# Mutating a nanobody against aspartate 1-decarboxylase

The target is aspartate 1-decarboxylase: MRNLLRSKIHRAYITSTDADYIGSIIIDRELMDRADLWDYEKVLICDVTNGNRWETYVLPGDRGSGRVSVQGAGARLCDVGDCVIILSFDVSDRPVDPKMILVDRNNRFVEYLEGVPVEEPVH

The starting nanobody, numbered sequentially along its chain, is: DVQLVESGGGLVQPGGSLRLSCAASGFTGSIYEMSWFRQAPGKEREFIGAINWKDGSTYYADSEKGRFTISRDNSKNTLYLQMNSLRPEDTAVYYCAALAYDDGRSGKSKDYWGQGTLVTVSS

All structures and binding outcomes here are computed predictions, untested by experiment.

## 1. Asn52 to Ile

Asn52, in the nanobody's CDR2, forms a hydrogen bond with target Tyr21. With Ile in its place, predicted affinity sinks far below that of the parent sequence. The variant cannot be placed reliably on the target, but a plausible cause is that a branched hydrocarbon cannot replace the amide's hydrogen bond.

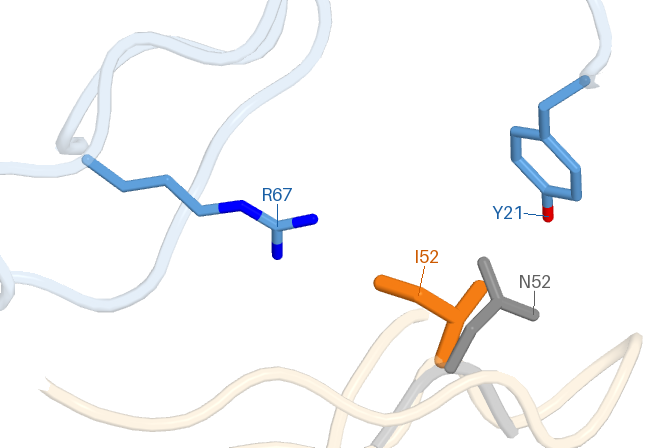
Asn52 to Ile is overlaid on the parent pose, with the old side chain gray, the new one orange, and target Tyr21 and Arg67 blue. In every panel, a dashed line is a polar contact in that particular model; the text counts only contacts that most of the models share.

## 2. Lys108 to Ser

Lys108 of CDR3 only grazes target Arg29, Asp33, Trp38 and Asp39. The Ser variant, set against the parent sequence, is predicted to be a much weaker binder. No dependable pose emerges, though the result suggests that a long, positive side chain is useful near this largely acidic patch.

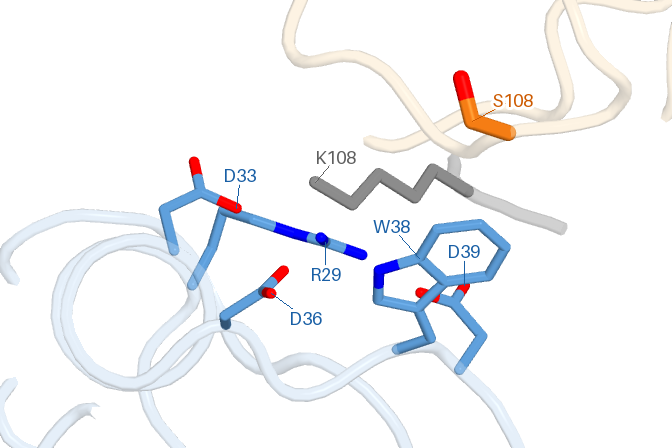
Lys108 to Ser is overlaid on the parent pose beside target Arg29, Asp33, Trp38 and Asp39.

## 3. Ala50 to Gly

Ala50 of CDR2 makes marginal contact with target Asp62. Should it become Gly, recognition of the target is expected to deteriorate sharply. The variant's binding geometry is uncertain. Removing the methyl group may leave a cavity or loosen the backbone that supports the loop.

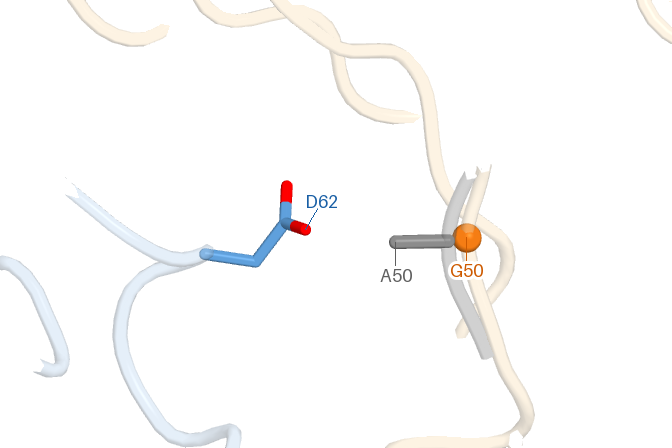
Ala50 to Gly is overlaid on the parent pose near target Asp62.

## 4. Trp53 to Leu

Trp53 of CDR2 has no persistent contact with the target. On mutation to Leu, predicted affinity falls far below that of the parent sequence, and no reliable pose is found. Direct contacts do not explain the loss; the large ring may help shape the nanobody's own loops.

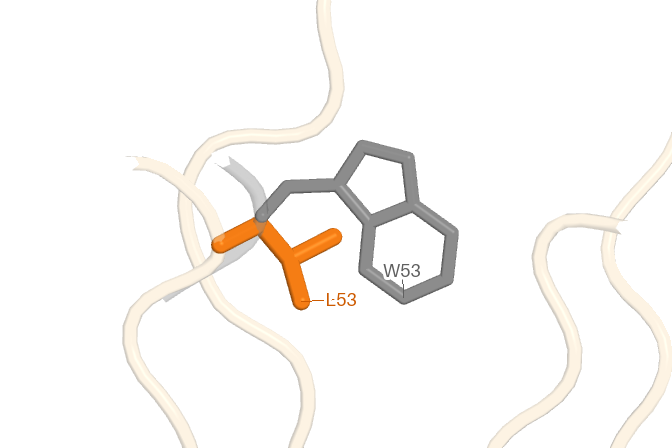
Trp53 to Leu is shown with no target residue near enough to draw.

## 5. Glu33 to Gln and Lys108 to Arg

Glu33 of CDR1 forms a salt bridge with target Arg67 but lies near the like charge of target Asp62. Lys108 of CDR3 skims the patch around target Trp38. The variant carrying Gln and Arg, respectively, is a much stronger predicted binder and becomes the parent sequence.

Gln33 hydrogen-bonds to target Asp62 and Arg67, as suits a neutral amide that can both donate and accept. Nanobody Arg108 forms a salt bridge with target Asp33 and rests against Trp38, despite the nearby positive charge of Arg29. Elsewhere, new hydrogen bonds join nanobody Tyr32 to the target's Pro60 backbone, and the nanobody's Ser109 backbone to target Arg29. Relieved repulsion and better charge pairing may each contribute, but the mutations' effects cannot be separated.

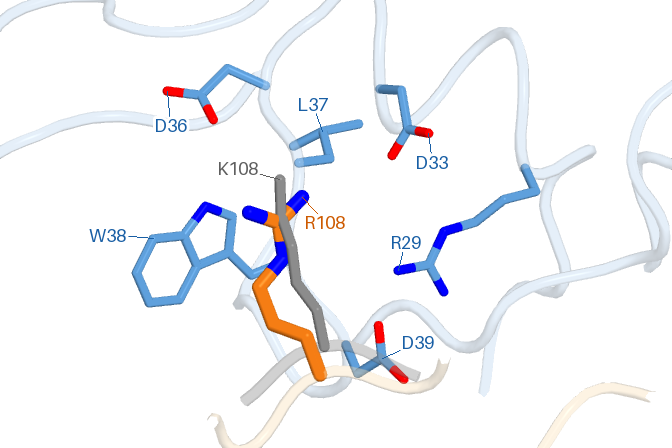
Lys108 to Arg is shown among target Arg29, Asp33, Asp36, Leu37 and Trp38.

## 6. Leu99 to Asp and Arg108 to Lys

In CDR3, Leu99 lies against target Pro60, Gly61 and Asp62, while Arg108 engages target Asp33 and Trp38. Should they become Asp and Lys, modelled recognition worsens greatly.

Asp99 gains a salt bridge with target Arg29 but brings negative charge close to Asp62, and Lys108 merely brushes target Trp38 and Asp39. The new ion pair probably cannot repay the repulsion, the lost packing and the broken link to target Asp33. Either mutation could dominate, and neither is kept.

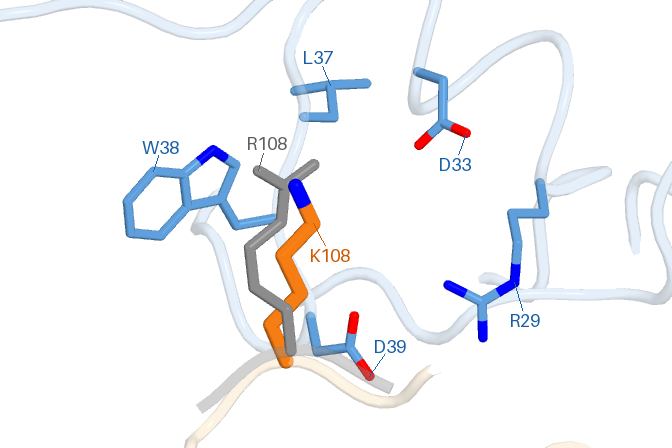
Arg108 to Lys is shown with target Arg29, Asp33, Trp38 and Asp39.

## 7. Tyr32 to Trp

Tyr32 of CDR1 packs against target Leu59 and Pro60 and hydrogen-bonds to the Pro60 backbone. The Trp variant's predicted affinity rises above that of the parent sequence, and the mutation is carried forward. Trp32 keeps the same contacts. Its larger ring probably covers this nonpolar surface more fully while still offering a hydrogen-bond donor.

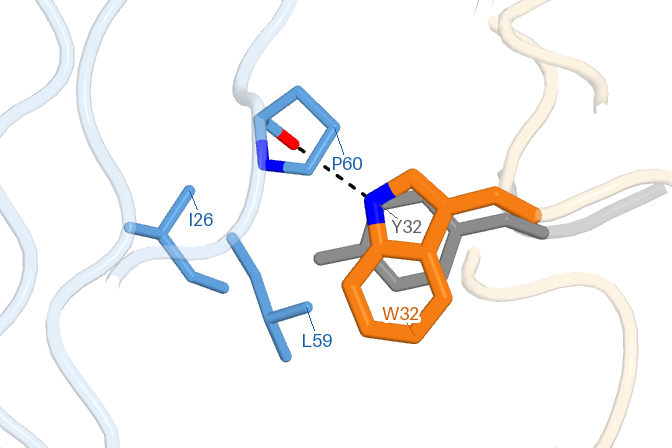
Tyr32 to Trp is shown beside target Ile26, Leu59 and Pro60.

## 8. Ser57 to Leu

Ser57 of CDR2 lightly touches target Tyr21. Compared with the parent sequence, the Leu variant is predicted to be a roughly equivalent binder. Leu57 packs against Tyr21, and nanobody Tyr101 gains contact with target Tyr40. The added packing seems to bring little net benefit, and Ser57 stays.

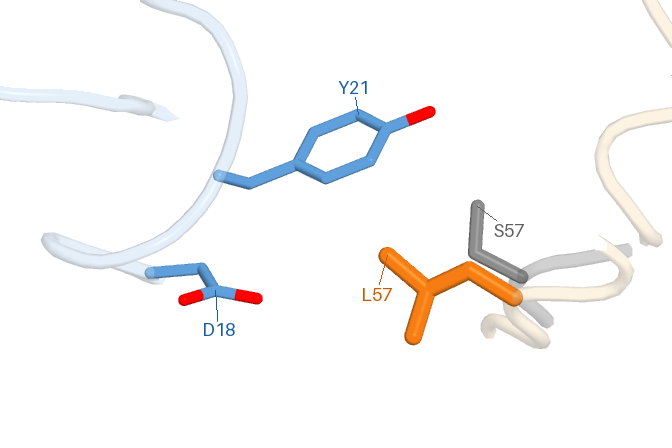
Ser57 to Leu is shown near target Asp18 and Tyr21.

## 9. Asp111 to Gly

Asp111 of CDR3 forms a salt bridge with target Arg63. If Gly replaces it, recognition is predicted to deteriorate severely. Gly111 makes no lasting target contact, and hydrogen bonds disappear between nanobody Asp55 and target Tyr21 and between the nanobody's Ser109 backbone and target Arg29. The missing ion pair is the likely cause, perhaps compounded by a more flexible loop.

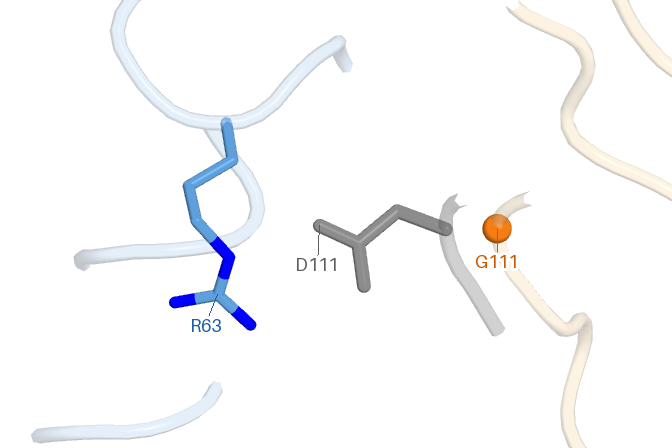
Asp111 to Gly is shown with target Arg63.

## 10. Ser109 to Gly

Ser109 of CDR3 hydrogen-bonds to target Arg29 and Asp39 through both its side chain and its backbone. With Gly here, computed affinity drops below that of the parent sequence. The backbone bonds survive, but packing is lost between nanobody Trp32 and target Pro60, and between nanobody Arg108 and target Trp38. The hydroxyl thus appears to help seat the nanobody as well as making bonds of its own.

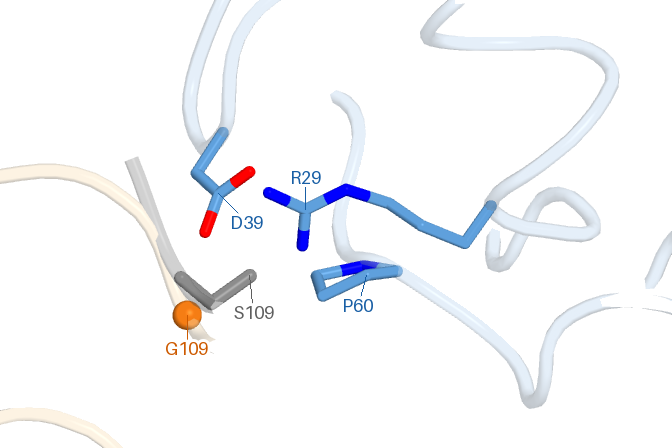
Ser109 to Gly is shown beside target Arg29, Asp39 and Pro60.

## 11. Asp111 to Glu

This mutation lengthens nanobody Asp111, the salt-bridge partner of target Arg63, by a methylene group. The variant is a stronger predicted binder than the parent sequence and takes its place.

Glu111 retains the salt bridge, although it approaches the like charge of target Asp33. Nanobody Asp55 loses its hydrogen bond to target Tyr21, and nanobody Leu99 its contact with target Asp62. These changes do not explain the gain; the longer side chain may simply meet Arg63 with better geometry.

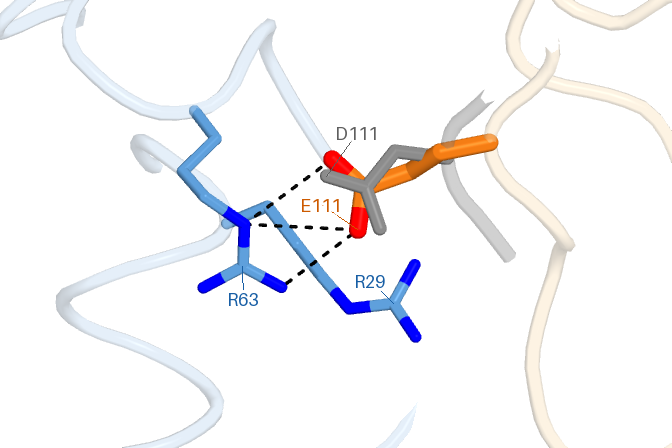
Asp111 to Glu is shown with target Arg29 and Arg63.

## 12. Ser109 to Lys

Nanobody Ser109 offers a compact hydroxyl group to target Arg29 and Asp39. Should Lys replace it, recognition is expected to suffer greatly.

Lys109 lies against target Pro60 and, of the original hydrogen bonds, keeps only the backbone link to Arg29. Nanobody Trp32 loses its packing with target Pro60 and with Ile26, which it also reaches in the parent sequence, and nanobody Tyr101 no longer bonds to target Asp39. The long side chain probably crowds the site and displaces its neighbours.

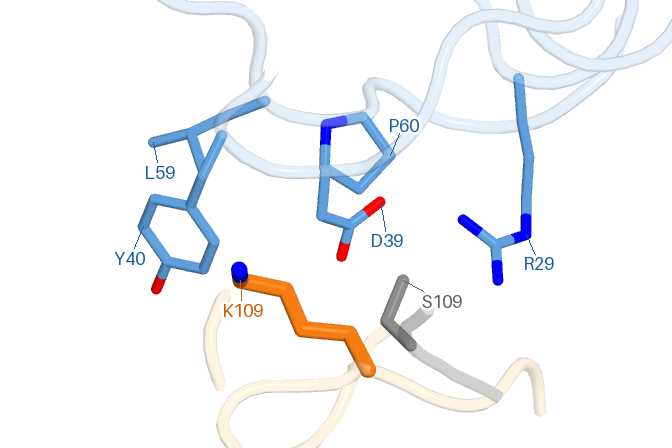
Ser109 to Lys is shown among target Arg29, Asp39, Tyr40, Leu59 and Pro60.

## 13. Asp55 to Glu

Asp55 of CDR2 now has only glancing contact with target Tyr21. The Glu variant's predicted affinity stays about level with that of the parent sequence. Glu55 reaches far enough to pack against Tyr21, but as with nanobody Leu57, extra contact with this ring seems to add little. Asp55 is retained.

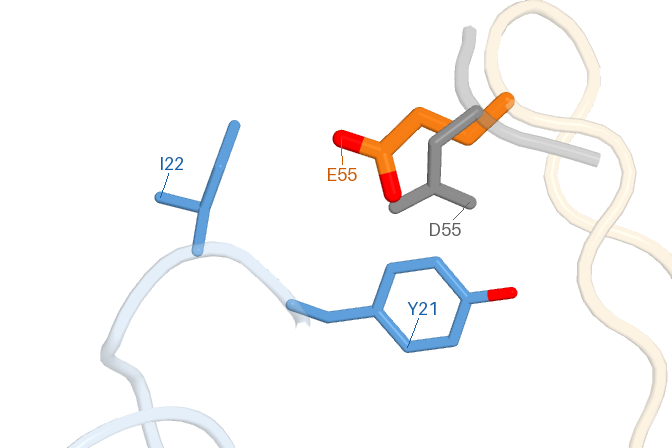
Asp55 to Glu is shown near target Tyr21 and Ile22.

## 14. Ser109 to Asn

Here an amide replaces the hydroxyl through which nanobody Ser109 engages target Arg29 and Asp39. Against the parent sequence, the variant is modelled as a weaker binder.

Asn109 preserves the backbone bonds and a side-chain bond to target Asp39, and it touches Pro60, but the side-chain bond to Arg29 is gone. A new salt bridge from nanobody Glu111 to target Arg29 apparently does not compensate. Of the residues tried, Ser seems best sized to link Arg29 and Asp39.

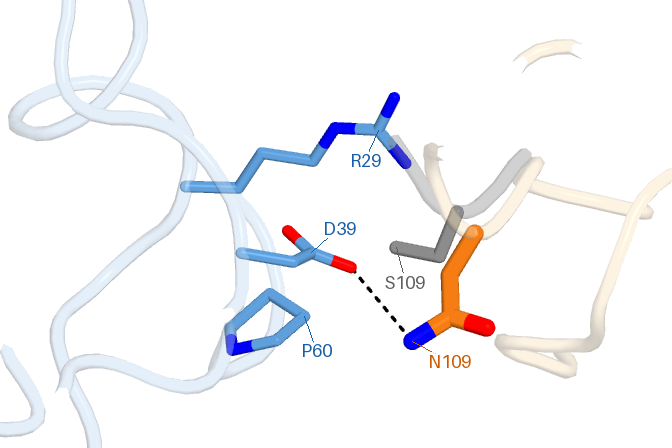
Ser109 to Asn is shown beside target Arg29, Asp39 and Pro60.

## 15. Trp32 to Met and Tyr101 to Leu

Trp32 of CDR1 covers target Ile26, Leu59 and Pro60 and bonds to the Pro60 backbone. Tyr101 of CDR3 packs against and hydrogen-bonds to target Asp39. If they become Met and Leu, predicted recognition declines.

Met32 retains only packing with target Pro60, Leu101 has no stable target contact, and nanobody Gln33 loses its bond to target Arg67. Each mutation removes an aromatic surface and a hydrogen-bond donor, so either may be responsible.

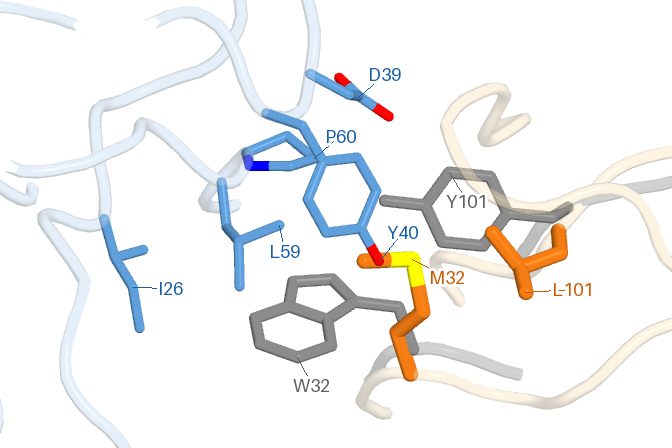
Trp32 to Met and Tyr101 to Leu are shown with target Ile26, Asp39, Tyr40, Leu59 and Pro60.

## 16. Ser35 to Gly and Tyr59 to Phe

Ser35 of CDR1 hydrogen-bonds to target Asp62. Tyr59 of CDR2 bonds to target Thr15 and rests against Thr15, Ser16 and Arg67. With Gly and Phe in their places, expected affinity falls below that of the parent sequence.

Gly35 scarcely reaches target Asp62, while Phe59 keeps the packing without the hydrogen bond. At least one of the lost hydroxyl groups probably matters, though this variant cannot show which.

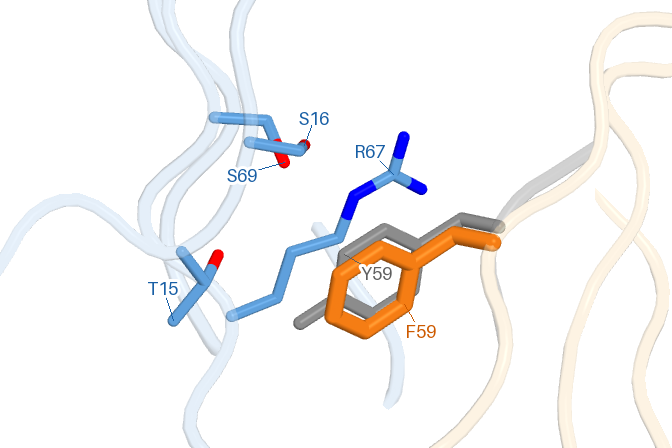
Tyr59 to Phe is shown with target Thr15, Ser16, Arg67 and Ser69.

## 17. Arg105 to Ser

Arg105 of CDR3 makes no consistent contact with the target. The Ser variant is predicted to bind about as well as the parent sequence. Ser105 likewise finds no partner, although nanobody Leu99 regains contact with target Asp62. The side chain at 105 probably contributes little, and the mutation is not adopted.

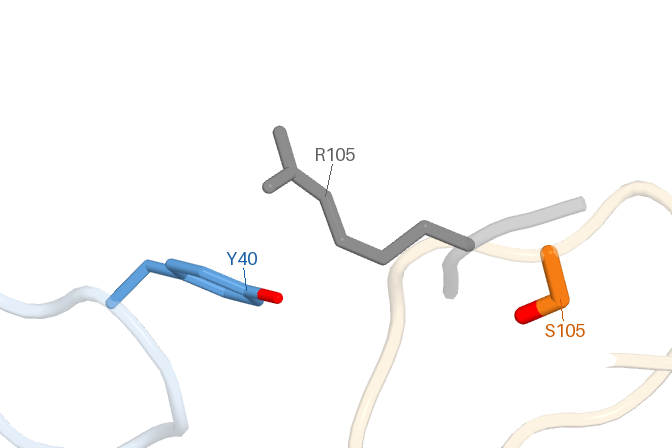
Arg105 to Ser is shown near target Tyr40.

## What the predictions favor

The best design is variant 11, which combines Tyr32 to Trp, Glu33 to Gln, Lys108 to Arg and Asp111 to Glu. Its interface is modelled with confidence, and it is predicted to bind far better than the starting nanobody.

Its sequence is: DVQLVESGGGLVQPGGSLRLSCAASGFTGSIWQMSWFRQAPGKEREFIGAINWKDGSTYYADSEKGRFTISRDNSKNTLYLQMNSLRPEDTAVYYCAALAYDDGRSGRSKEYWGQGTLVTVSS

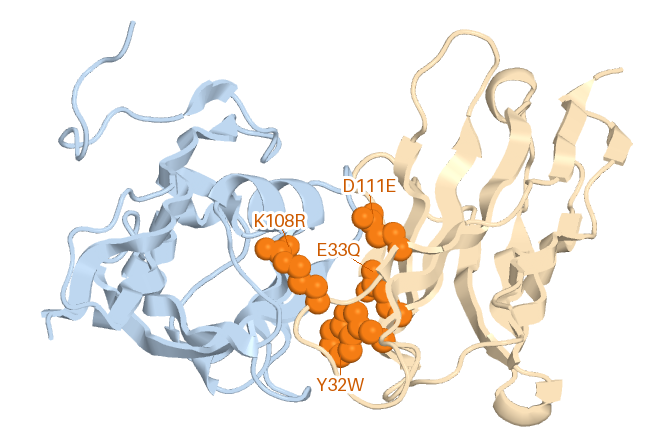
The final complex is shown with the target pale blue, the nanobody pale orange, and side chains that differ from the start as orange spheres.

In CDR1, the predictions favor a large aromatic hydrogen-bond donor at position 32, with Trp preferred to Tyr over target Ile26, Leu59 and Pro60. Around target Asp62 they favor uncharged partners: Gln33 and Ser35 for hydrogen bonding, framework Phe37 and Phe47 for packing, and Leu99 against neighbouring target Pro60 and Gly61. Nanobody Tyr59 adds a ring and a hydroxyl at target Thr15.

In CDR3, they favor Arg108, which in the final model pairs with target Asp33 and Asp36, bonds to the Leu37 backbone and lies against Trp38. They also favor Tyr101 at target Asp39, a small hydroxyl at 109 between target Arg29 and Asp39, and an acid at 111, preferably Glu, facing target Arg63. The preferences at nanobody positions 33, 35, 59, 99 and 101, and for Arg over Lys at 108, rest on paired mutations, and those in the framework on contacts alone.

The predictions give little reward for extra packing at target Tyr21. They disfavor Gly or larger side chains at nanobody position 109, loss of charge at 108 or 111, and probably an acid beside target Asp62. They also argue for leaving Ala50, Asn52 and Trp53 of CDR2 in place, since even a residue with little target contact can be costly to replace.